# Antibody mutations at an acidic surface of a DUF2695 protein

The binder covers an acidic surface of helices and loops on a DUF2695 domain-containing protein from Spirosomataceae. It is an antibody Fv, with heavy (HC) and light (LC) variable domains. All structures and binding outcomes here are computational estimates, and none has been measured.

Target: MSKSEKEHRKQLLANLRQKAATEFENSLPMSRENFRRLFDFLDDELQTTECDDKLTITTTFLNNQNISNVEQVLSWLANHGGYCDCEVLANVEEHFE

Starting design: VH: QVQLVESGGGSVQPGRSLRLSCEASGFTFSNFWMHWVRQPPGKGLEWVSSISSTGSRTAYADSVKGRFTISRDNARNSLYLQMNSLRLEDTAFYYCAKIDDSGGEGDYALYYWGQGTLVTVSS VL: QSVLTQPPSASGTPGQRVTISCSGSSSIIRYFYVYWYQQLPGTAPKLLIYRNSNRPSGVPDRFSGSRSGTSASLAISGLRSEDEADYYCAAVLVGRYVIMVFGTGTKVTVL

Co-folded model of the target and the binder:
Amino acid sequence: MSKSEKEHRKQLLANLRQKAATEFENSLPMSRENFRRLFDFLDDELQTTECDDKLTITTTFLNNQNISNVEQVLSWLANHGGYCDCEVLANVEEHFE
Amino acid sequence: QVQLVESGGGSVQPGRSLRLSCEASGFTFSNFWMHWVRQPPGKGLEWVSSISSTGSRTAYADSVKGRFTISRDNARNSLYLQMNSLRLEDTAFYYCAKIDDSGGEGDYALYYWGQGTLVTVSS
Amino acid sequence: QSVLTQPPSASGTPGQRVTISCSGSSSIIRYFYVYWYQQLPGTAPKLLIYRNSNRPSGVPDRFSGSRSGTSASLAISGLRSEDEADYYCAAVLVGRYVIMVFGTGTKVTVL
């Protein structure tokens, strides 16, 4: 109704969006660079390897990178729509753009 | 429970434009890739376009690239298909479709389909 | 764009077994899951088989799917008059993009 009420509502929405973005960053179980490398590794591997409905290729990557909290990373991926290697690309990667 | 309702079909002349809409309910729309599939009367199914959950990724069949634009409005639970430069071969029922909501491991079947909306392109 | 090829028709008498083939380029069927849809006249497609051979709840076990090399197959055993429909295979290519390829379709007639 009033212009000042509209401005307040817009600022509240912007603050909520910024808080959500900050919470996403704070939730990451490994660096953004490790995520980028994972996504590229999956994209390459899935050209010639069928997704087996598991995080098999992801787990291989994490072990090869000596990631100490593998289970936390796998759980985080599942909580963000990555229940298998192909879903990590289809559903998780776009949140890093 | 899951519902997909297409609208915006109609009859137009070649070279004209139409915009299709799909209103979604019964699931968290913003969590899923959405799809358009078409079927010319009496003929087979043809994938048209797909869009990622955020809208940042889109893919198109070669037959529609450069003419059709898929989009979504997650705040309105709506999927759209802007169809420009329509041709006779674009005549079809257009379905919006959704994958299974179960979060099943690697299950990308189009389990839920709308009723379809008919687009007729004729002179 | 890629196409999955099916025979245009298949037929049988009640109680018989009908099979429908689905073939394409070696990379599609070999590396990606195959899905099967039934379309009764005047209706939207209904999922019959997902991920090569799995049946959704409510689909009778007389429908079965398989994949071998670059070919997939749908079998309908114990054919019934209500099975008269169009059948489509499909592949879903899941990666950075989700794209689909449908088969050319097979009309099943019950004699």
């Amino acid at each position: 109704m009033s212009k000042s009420e509209k401005e307040h509502r817009k600022q509240l929405l912007a603050n909520l969006r910024q808080k959500a973005a900050t919470e996403f960053e704070n939730s990451l179980p490994m660096s953004r660079e490790n995520f980028r490398r994972l996504f590229d590794f999956l994209d390459d591997e899935l050209q010639t390897t069928e997704c087996d409905d598991k995080l098999t290729i992801t787990t291989t990557f994490l072990n090869n990178q000596n990631i100490s909290n593998v289970e936390q990373v796998l759980s985080w991926l599942a909580n963000h729509g990555g229940y298998c290697d192909c879903e990590v690309l289809a559903n998780v990667e776009e949140h890093f753009e | 429970q899951v519902q997909l309702v297409e609208s915006g079909g109609g009859s137009v002349q070649p070279g004209r434009s139409l915009r299709l809409s799909c209103e979604a309910s019964g699931f968290t729309f913003s969590n899923f890739w959405m799809h358009w599939v078409r079927q010319p009367p009496g003929k087979g199914l043809e994938w048209v376009s797909s869009i990622s959950s955020t809208g940042s990724r889109t893919a198109y069949a070669d037959s529609v690239k450069g003419r059709f634009t898929i989009s979504r409005d997650n705040a309105r639970n709506s999927l759209y298909l802007q169809m420009n430069s329509l041709r006779l071969e674009d005549t079809a029922f257009y379905y919006c479709a959704k994958i299974d909501d179960s979060g099943g491991e690697g299950d990308y079947a189009l389990y839920y389909w709308g009723q379809g909306t008919l687009v007729t392109v004729s002179s | 764009q890629s196409v999955l090829t099916q025979p245009p028709s298949a037929s049988g008498t009640p109680g018989q077994r009908v099979t429908i083939s689905c073939s394409g380029s070696s990379s599609i069927i070999r590396y990606f899951y195959v899905y099967w849809y039934q379309q009764l006249p005047g209706t939207a497609p209904k999922l019959l088989i997902y991920r090569n051979s799995n049946r959704p709840s409510g689909v009778p076990d007389r429908f079965s799917g398989s994949r071998s090399g670059t070919s997939a197959s749908l079998a309908i055993s114990g054919l019934r008059s209500e099975d008269e429909a169009d059948y489509y295979c499909a592949a879903v290519l899941v990666g950075r993009y989700v794209i689909m390829v449908f088969g050319t379709g097979t009309k099943v007639t019950v004699l």

Numbering is sequential along each chain. Binder residues carry HC or LC, and residues without a prefix belong to the target.

## 1. HC Ser52→Asp, HC Ser53→Thr and HC Gly106→His

Both CDR-H2 serines hydrogen-bond to target Glu94, while HC Gly106 in CDR-H3 grazes Asp53 and Glu87. The variant is a poorer predicted binder than the starting design and is dropped. It has no reliable pose. Placing aspartate beside Glu94 may cause repulsion, although the three mutations cannot be separated.

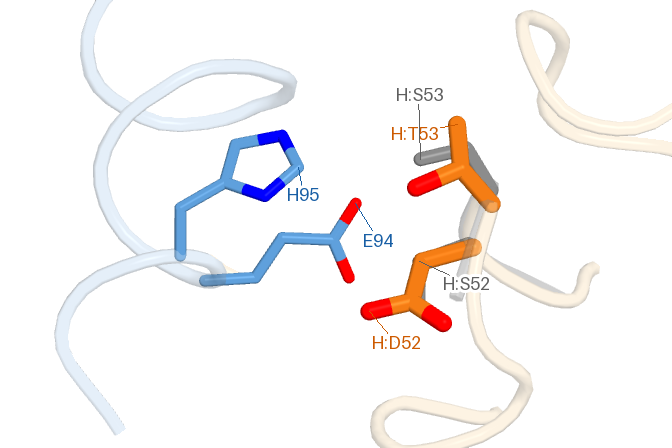
HC Ser52→Asp and HC Ser53→Thr, overlaid on the earlier pose near Glu94 and His95, with old side chains gray, new ones orange and target residues blue. In every panel, a dashed line is a polar contact in that particular model; the text follows the consensus of the predictions, so the two can differ.

## 2. HC Ser56→Glu

This CDR-H2 serine hydrogen-bonds to both Glu94 and Glu97. Its replacement is predicted to be damaging and is not kept. No dependable pose emerges, plausibly because a small hydrogen-bond donor gives way to a longer, negative side chain beside two carboxylates.

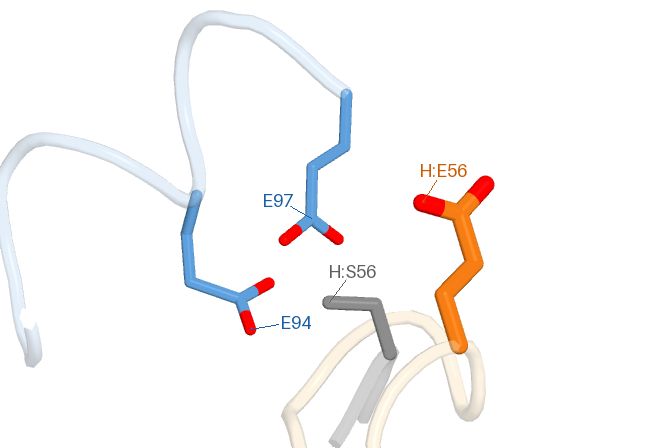
HC Ser56→Glu with target Glu94 and Glu97.

## 3. LC Tyr31→Asn and LC Gly95→Val

LC Tyr31 in CDR-L1 rests against Thr48, and LC Gly95 in CDR-L3 forms a backbone-to-backbone hydrogen bond with Ala90. The pair is inferior by the score, so the starting design stays. The pose is uncertain, but lost aromatic packing or crowding by the branched valine could be responsible.

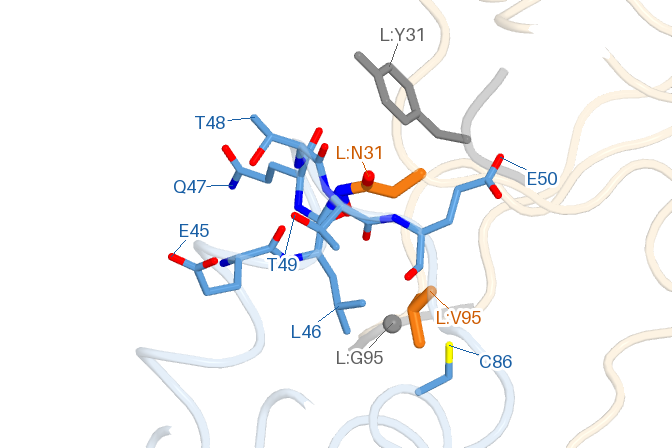
LC Tyr31→Asn and LC Gly95→Val with target residues Glu45 to Glu50 and Cys86.

## 4. HC Glu105→Arg and LC Tyr31→His

HC Glu105 in CDR-H3 lies at the edge of contact with Asp53, and LC Tyr31 packs against Thr48. This variant is a better predicted binder and becomes the best design so far.

HC Arg105 only brushes Asp53, Tyr83 and Glu87, and LC His31 brushes Leu46. HC Trp33 gains a hydrogen bond to Asn91. Reversing a negative charge near target acids may help, but neither mutation is tested alone.

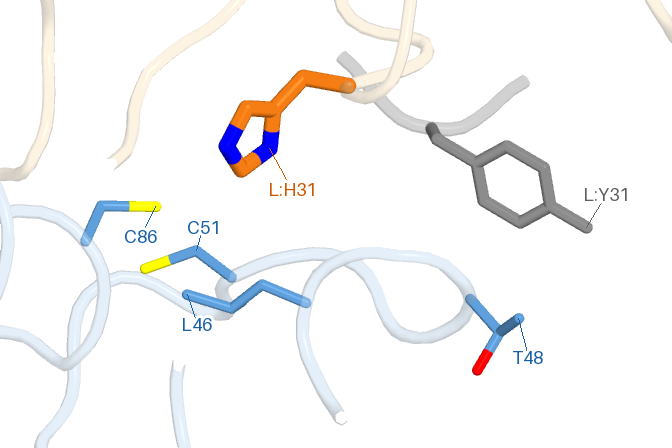
LC Tyr31→His with target Leu46, Thr48, Cys51 and Cys86.

## 5. HC Ser102→Tyr, HC Arg105→Asp and HC Gly106→Pro

Within CDR-H3, HC Ser102 has no stable contact, HC Arg105 skims Asp53, Tyr83 and Glu87, and the HC Gly106 backbone hydrogen-bonds to Glu87. The combination is predicted to be tolerated, with no clear gain, and is not adopted.

HC Tyr102 packs against Tyr83, Glu87 and Asn91 and makes a backbone hydrogen bond to Glu87. The other two positions disengage, and HC Tyr108 stops packing on Glu87, so gains and losses may cancel.

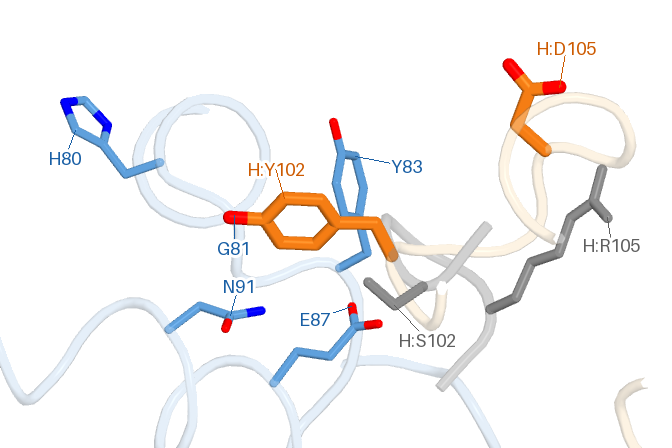
HC Ser102→Tyr and HC Arg105→Asp with target His80, Gly81, Tyr83, Glu87 and Asn91.

## 6. LC Arg30→Gly

This CDR-L1 arginine makes only glancing contact with Gln47. The mutation is predicted to be advantageous and is carried forward. The glycine has no lasting target contact, so the contacts do not explain the gain. A change in loop flexibility is one possibility.

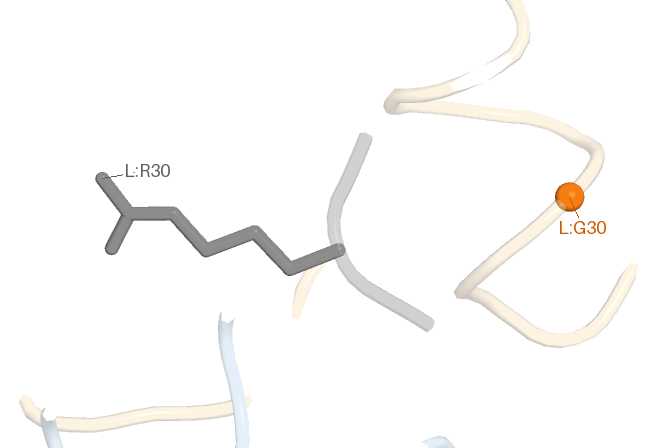
LC Arg30→Gly, with the old binder overlaid on the new pose and no target residue near enough to draw.

## 7. HC Asp107→His, HC Tyr108→Phe and LC Ile28→Asn

In CDR-H3, HC Asp107 grazes Glu87, while HC Tyr108 packs on Glu87 and hydrogen-bonds to Asn91. LC Ile28 in CDR-L1 has no steady contact. The variant is superior by the score, and all three mutations join the best design so far.

HC His107 packs on Glu87, HC Phe108 meets Glu87 and Ala90, and LC Asn28 stays clear of the target. LC His31 gains packing on Glu50, and new hydrogen bonds link HC Ser53 to Glu94 and LC Tyr33 to Asp53. HC Gly106 loses its bond to Glu87. Less charge repulsion and closer ring packing may both contribute.

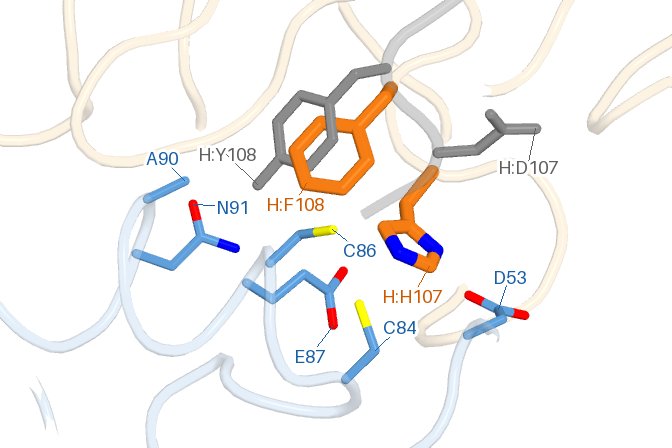
HC Asp107→His and HC Tyr108→Phe with target Asp53, Cys84, Cys86, Glu87, Ala90 and Asn91.

## 8. HC Arg57→Lys and LC Val94→Ser

HC Arg57 in CDR-H2 forms salt bridges with Glu93 and Glu97, packs on Glu93 and Glu94, and hydrogen-bonds to the Leu89 backbone. LC Val94 in CDR-L3 sits against Cys86. A much poorer predicted binder results, and it is discarded.

No credible pose is found. Lysine keeps the charge but may not reach as many partners as arginine's broad guanidinium group, and serine offers Cys86 less nonpolar surface. Either could matter.

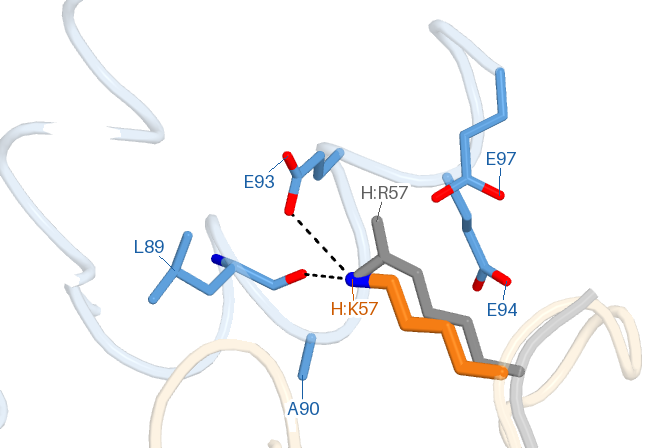
HC Arg57→Lys with target Leu89, Ala90, Glu93, Glu94 and Glu97.

## 9. LC Gly95→Asp

Here the glycine whose backbone bonds to Ala90 is changed alone. The variant is inferior by the score and is set aside. The aspartate merely brushes Cys86, Leu89 and Ala90, and the backbone bond disappears, as does the one from HC Ser53 to Glu94. This close approach probably leaves little room for a side chain.

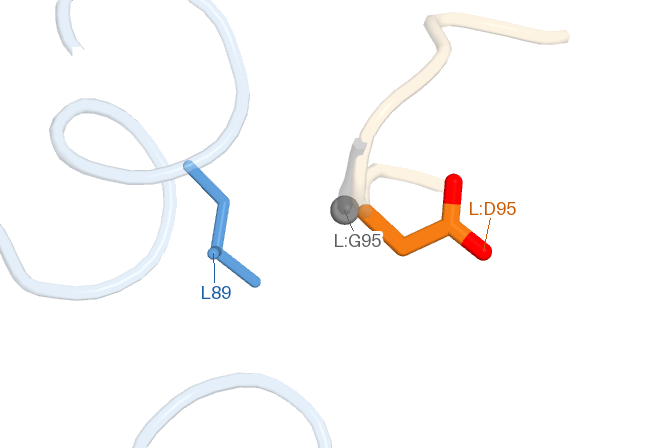
LC Gly95→Asp beside target Leu89.

## 10. HC Ser53→Pro, HC Gly106→Ser and LC Tyr33→Gly

HC Ser53 bonds to Glu94, HC Gly106 now lacks a stable contact, and LC Tyr33 in CDR-L1 hydrogen-bonds to the backbones of Cys51 and Asp53. Predicted binding is essentially unchanged, and the best design so far stands.

HC Pro53 and LC Gly33 lose those bonds, and HC Arg57 and LC His31 shed some contacts. However, HC Ser106 bonds to Glu87 and Asn91, HC Arg105 forms salt bridges with Asp53 and Glu87, and HC Thr54 adds a backbone bond to Glu94. These gains may offset the losses.

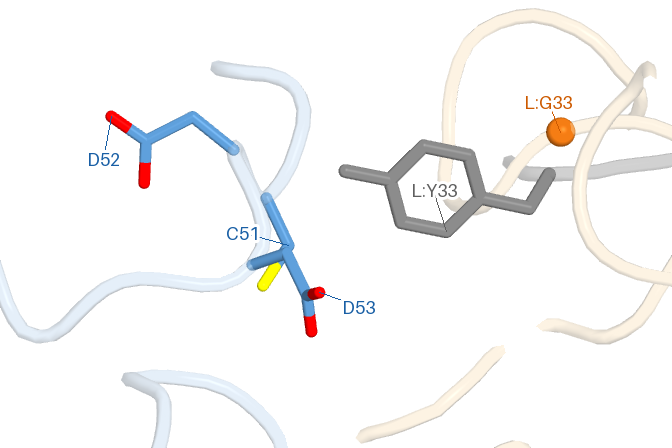
LC Tyr33→Gly with target Cys51, Asp52 and Asp53.

## 11. HC Gly55→Phe, LC Arg96→Lys and LC Val98→Met

LC Arg96 in CDR-L3 forms salt bridges with Asp40, Asp43 and Glu93 and packs on Asp43, Leu89 and Glu93. HC Gly55 grazes Glu94, and LC Val98 grazes Ala90. The set is predicted to be severely damaging and is rejected.

LC Lys96 loses all three salt bridges, only skimming Leu89 and Glu93. HC Phe55 makes no steady contact, LC Met98 still grazes Ala90, and CDR-L1 loosens its hold. The lost arginine network is the likeliest cause, though it is not isolated.

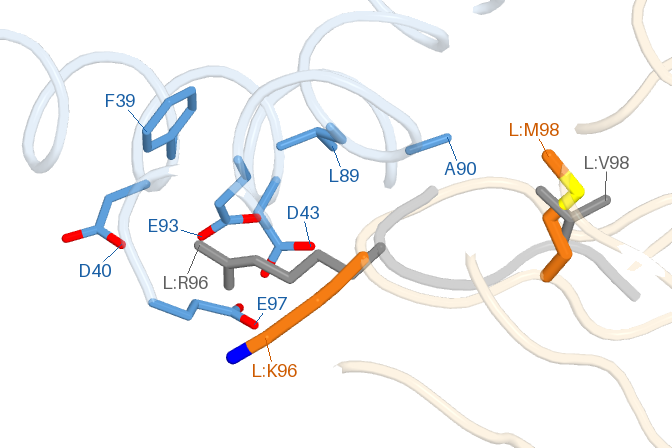
LC Arg96→Lys and LC Val98→Met with target Phe39, Asp40, Asp43, Leu89, Ala90, Glu93 and Glu97.

## 12. HC Phe108→Tyr

The phenylalanine lies against Glu87 and Ala90, and this mutation restores the starting residue. The reversion is a poorer predicted binder, so phenylalanine stays.

Tyrosine regains its hydrogen bond to Asn91 and HC Arg105 pairs with Asp53, but the ring no longer packs on Ala90. Nonpolar contact there seems more valuable than the hydroxyl, suggesting that HC Phe108 contributed to the gain in variant 7.

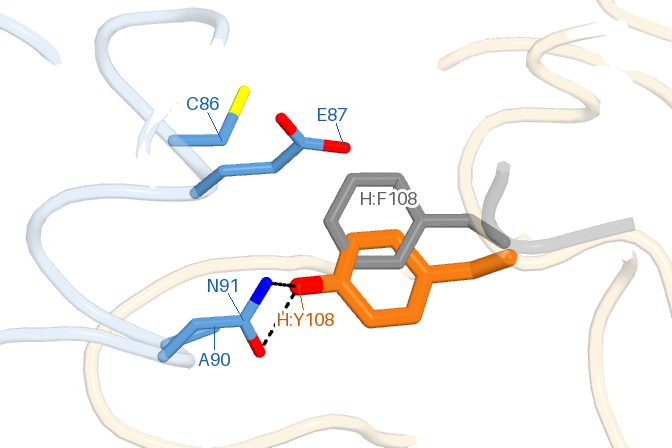
HC Phe108→Tyr with target Cys86, Glu87, Ala90 and Asn91.

## 13. HC Ser56→Tyr and LC Gly95→Val

The serine bridges Glu94 and Glu97, and the glycine holds the Ala90 backbone. By the score, the variant is far inferior and is not retained.

HC Tyr56 bonds to and packs on Glu97 but loses Glu94, as does its neighbor HC Arg57. LC Val95 gives up the backbone bond for faint contacts with Asp43, Cys86, Leu89 and Ala90. Added bulk may be unwelcome at both sites.

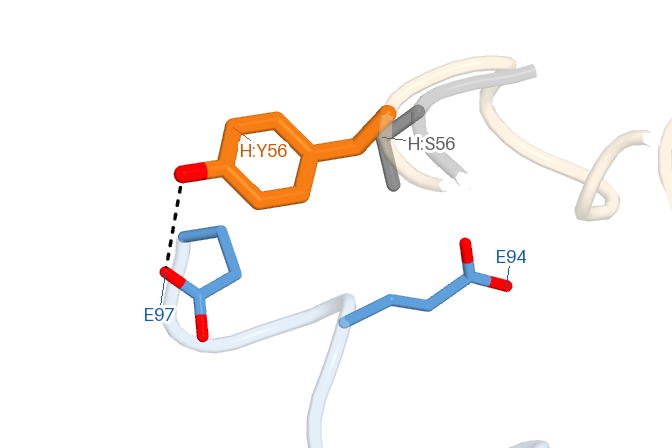
HC Ser56→Tyr with target Glu94 and Glu97.

## 14. HC Gly104→Gln, LC Tyr33→Asn and LC Arg96→Leu

HC Gly104 in CDR-H3 brushes Tyr83 and Glu87, LC Tyr33 bonds to the Cys51 and Asp53 backbones, and LC Arg96 engages Asp40, Asp43 and Glu93. These mutations give a much poorer predicted binder and are dropped.

The pose is unresolved. Leucine cannot form salt bridges, and LC Tyr33 was removed without net cost in variant 10, so suspicion falls mainly on the loss of arginine.

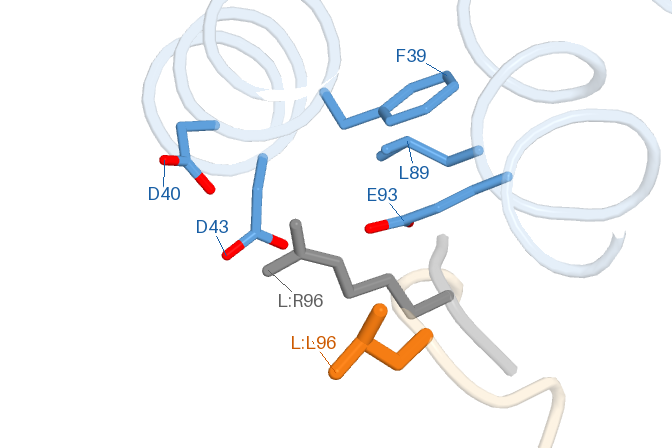
LC Arg96→Leu with target Phe39, Asp40, Asp43, Leu89 and Glu93.

## 15. HC Arg57→Ile

The arginine contacting Leu89, Glu93, Glu94 and Glu97 is now replaced on its own. The change is predicted to be highly damaging and is discarded. No trustworthy pose remains. Together with variant 8, this suggests that the site needs arginine's combination of charge, reach and hydrogen-bond donors.

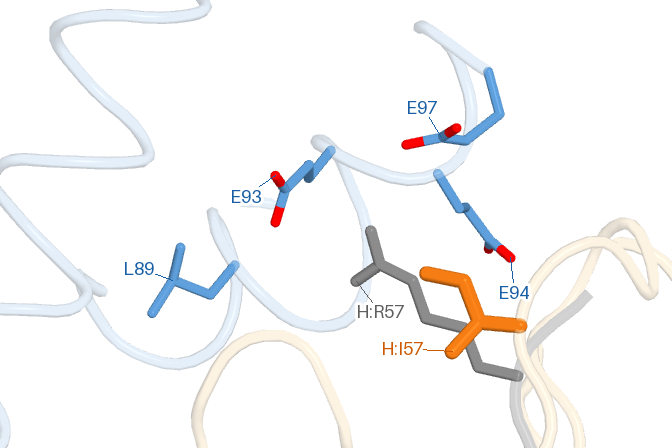
HC Arg57→Ile with target Leu89, Glu93, Glu94 and Glu97.

## 16. HC Ser52→Pro, HC Ser56→Arg and LC Val94→Phe

Both serines hydrogen-bond to Glu94, HC Ser56 also reaches Glu97, and LC Val94 packs on Cys86. This variant is far inferior by the score and is not adopted.

HC Pro52 only packs on Glu94, HC Arg56 bonds to the Glu94 and Glu97 backbones without forming salt bridges, and LC Phe94 still meets Cys86. HC Trp33 and HC Arg57 lose their bonds to Ala90 and Leu89, and HC Phe108 leaves Glu87. The new residues may shift the fit along this helix.

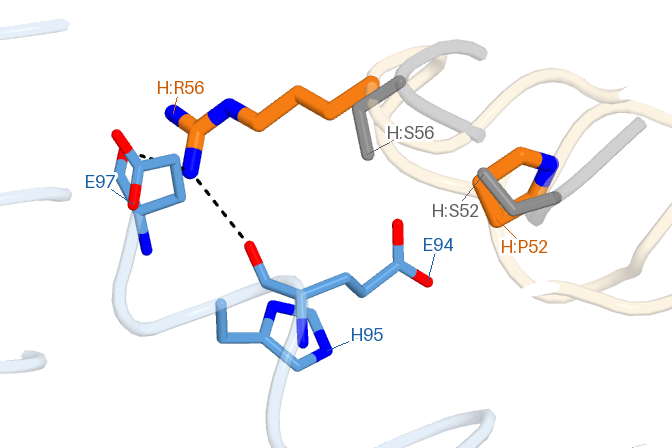
HC Ser52→Pro and HC Ser56→Arg with target Glu94, His95 and Glu97.

## What the predictions favor

The best design overall is variant 7, a far better predicted binder than the start, with a confidently modelled interface. It carries HC Glu105→Arg, HC Asp107→His, HC Tyr108→Phe, LC Ile28→Asn, LC Arg30→Gly and LC Tyr31→His.

Final design: VH: QVQLVESGGGSVQPGRSLRLSCEASGFTFSNFWMHWVRQPPGKGLEWVSSISSTGSRTAYADSVKGRFTISRDNARNSLYLQMNSLRLEDTAFYYCAKIDDSGGRGHFALYYWGQGTLVTVSS VL: QSVLTQPPSASGTPGQRVTISCSGSSSNIGHFYVYWYQQLPGTAPKLLIYRNSNRPSGVPDRFSGSRSGTSASLAISGLRSEDEADYYCAAVLVGRYVIMVFGTGTKVTVL

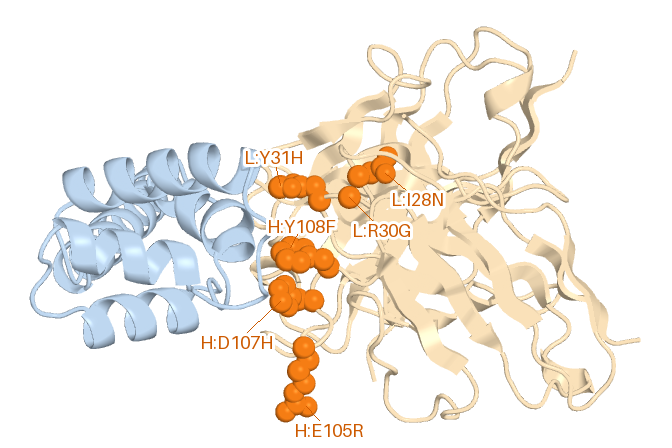
The final complex, with the target pale blue, the binder pale orange and side chains that differ from the start as orange spheres.

The predictions favor two arginine anchors: HC Arg57 at Glu93 and Glu97, and LC Arg96 at Asp40, Asp43 and Glu93. Small hydroxyl residues suit the approach to Glu94, especially HC Ser52 and HC Ser56, although HC Ser53 appears replaceable when other contacts compensate. Around Cys86, Glu87 and Ala90, the favored arrangement combines the rings of HC Trp33, HC His107 and HC Phe108 with LC Val94 and the close backbone approach of LC Gly95.

At the target's Leu46 to Asp53 stretch, glycine is favored at LC position 30, and LC His31 packs along the loop. LC Arg51 and LC Arg67 pair with Asp53 and Glu50, though neither is varied.

The predictions argue against replacing either anchor, even with lysine, placing acids or bulky residues beside Glu94, adding a side chain at LC position 95, or restoring the hydroxyl at HC position 108.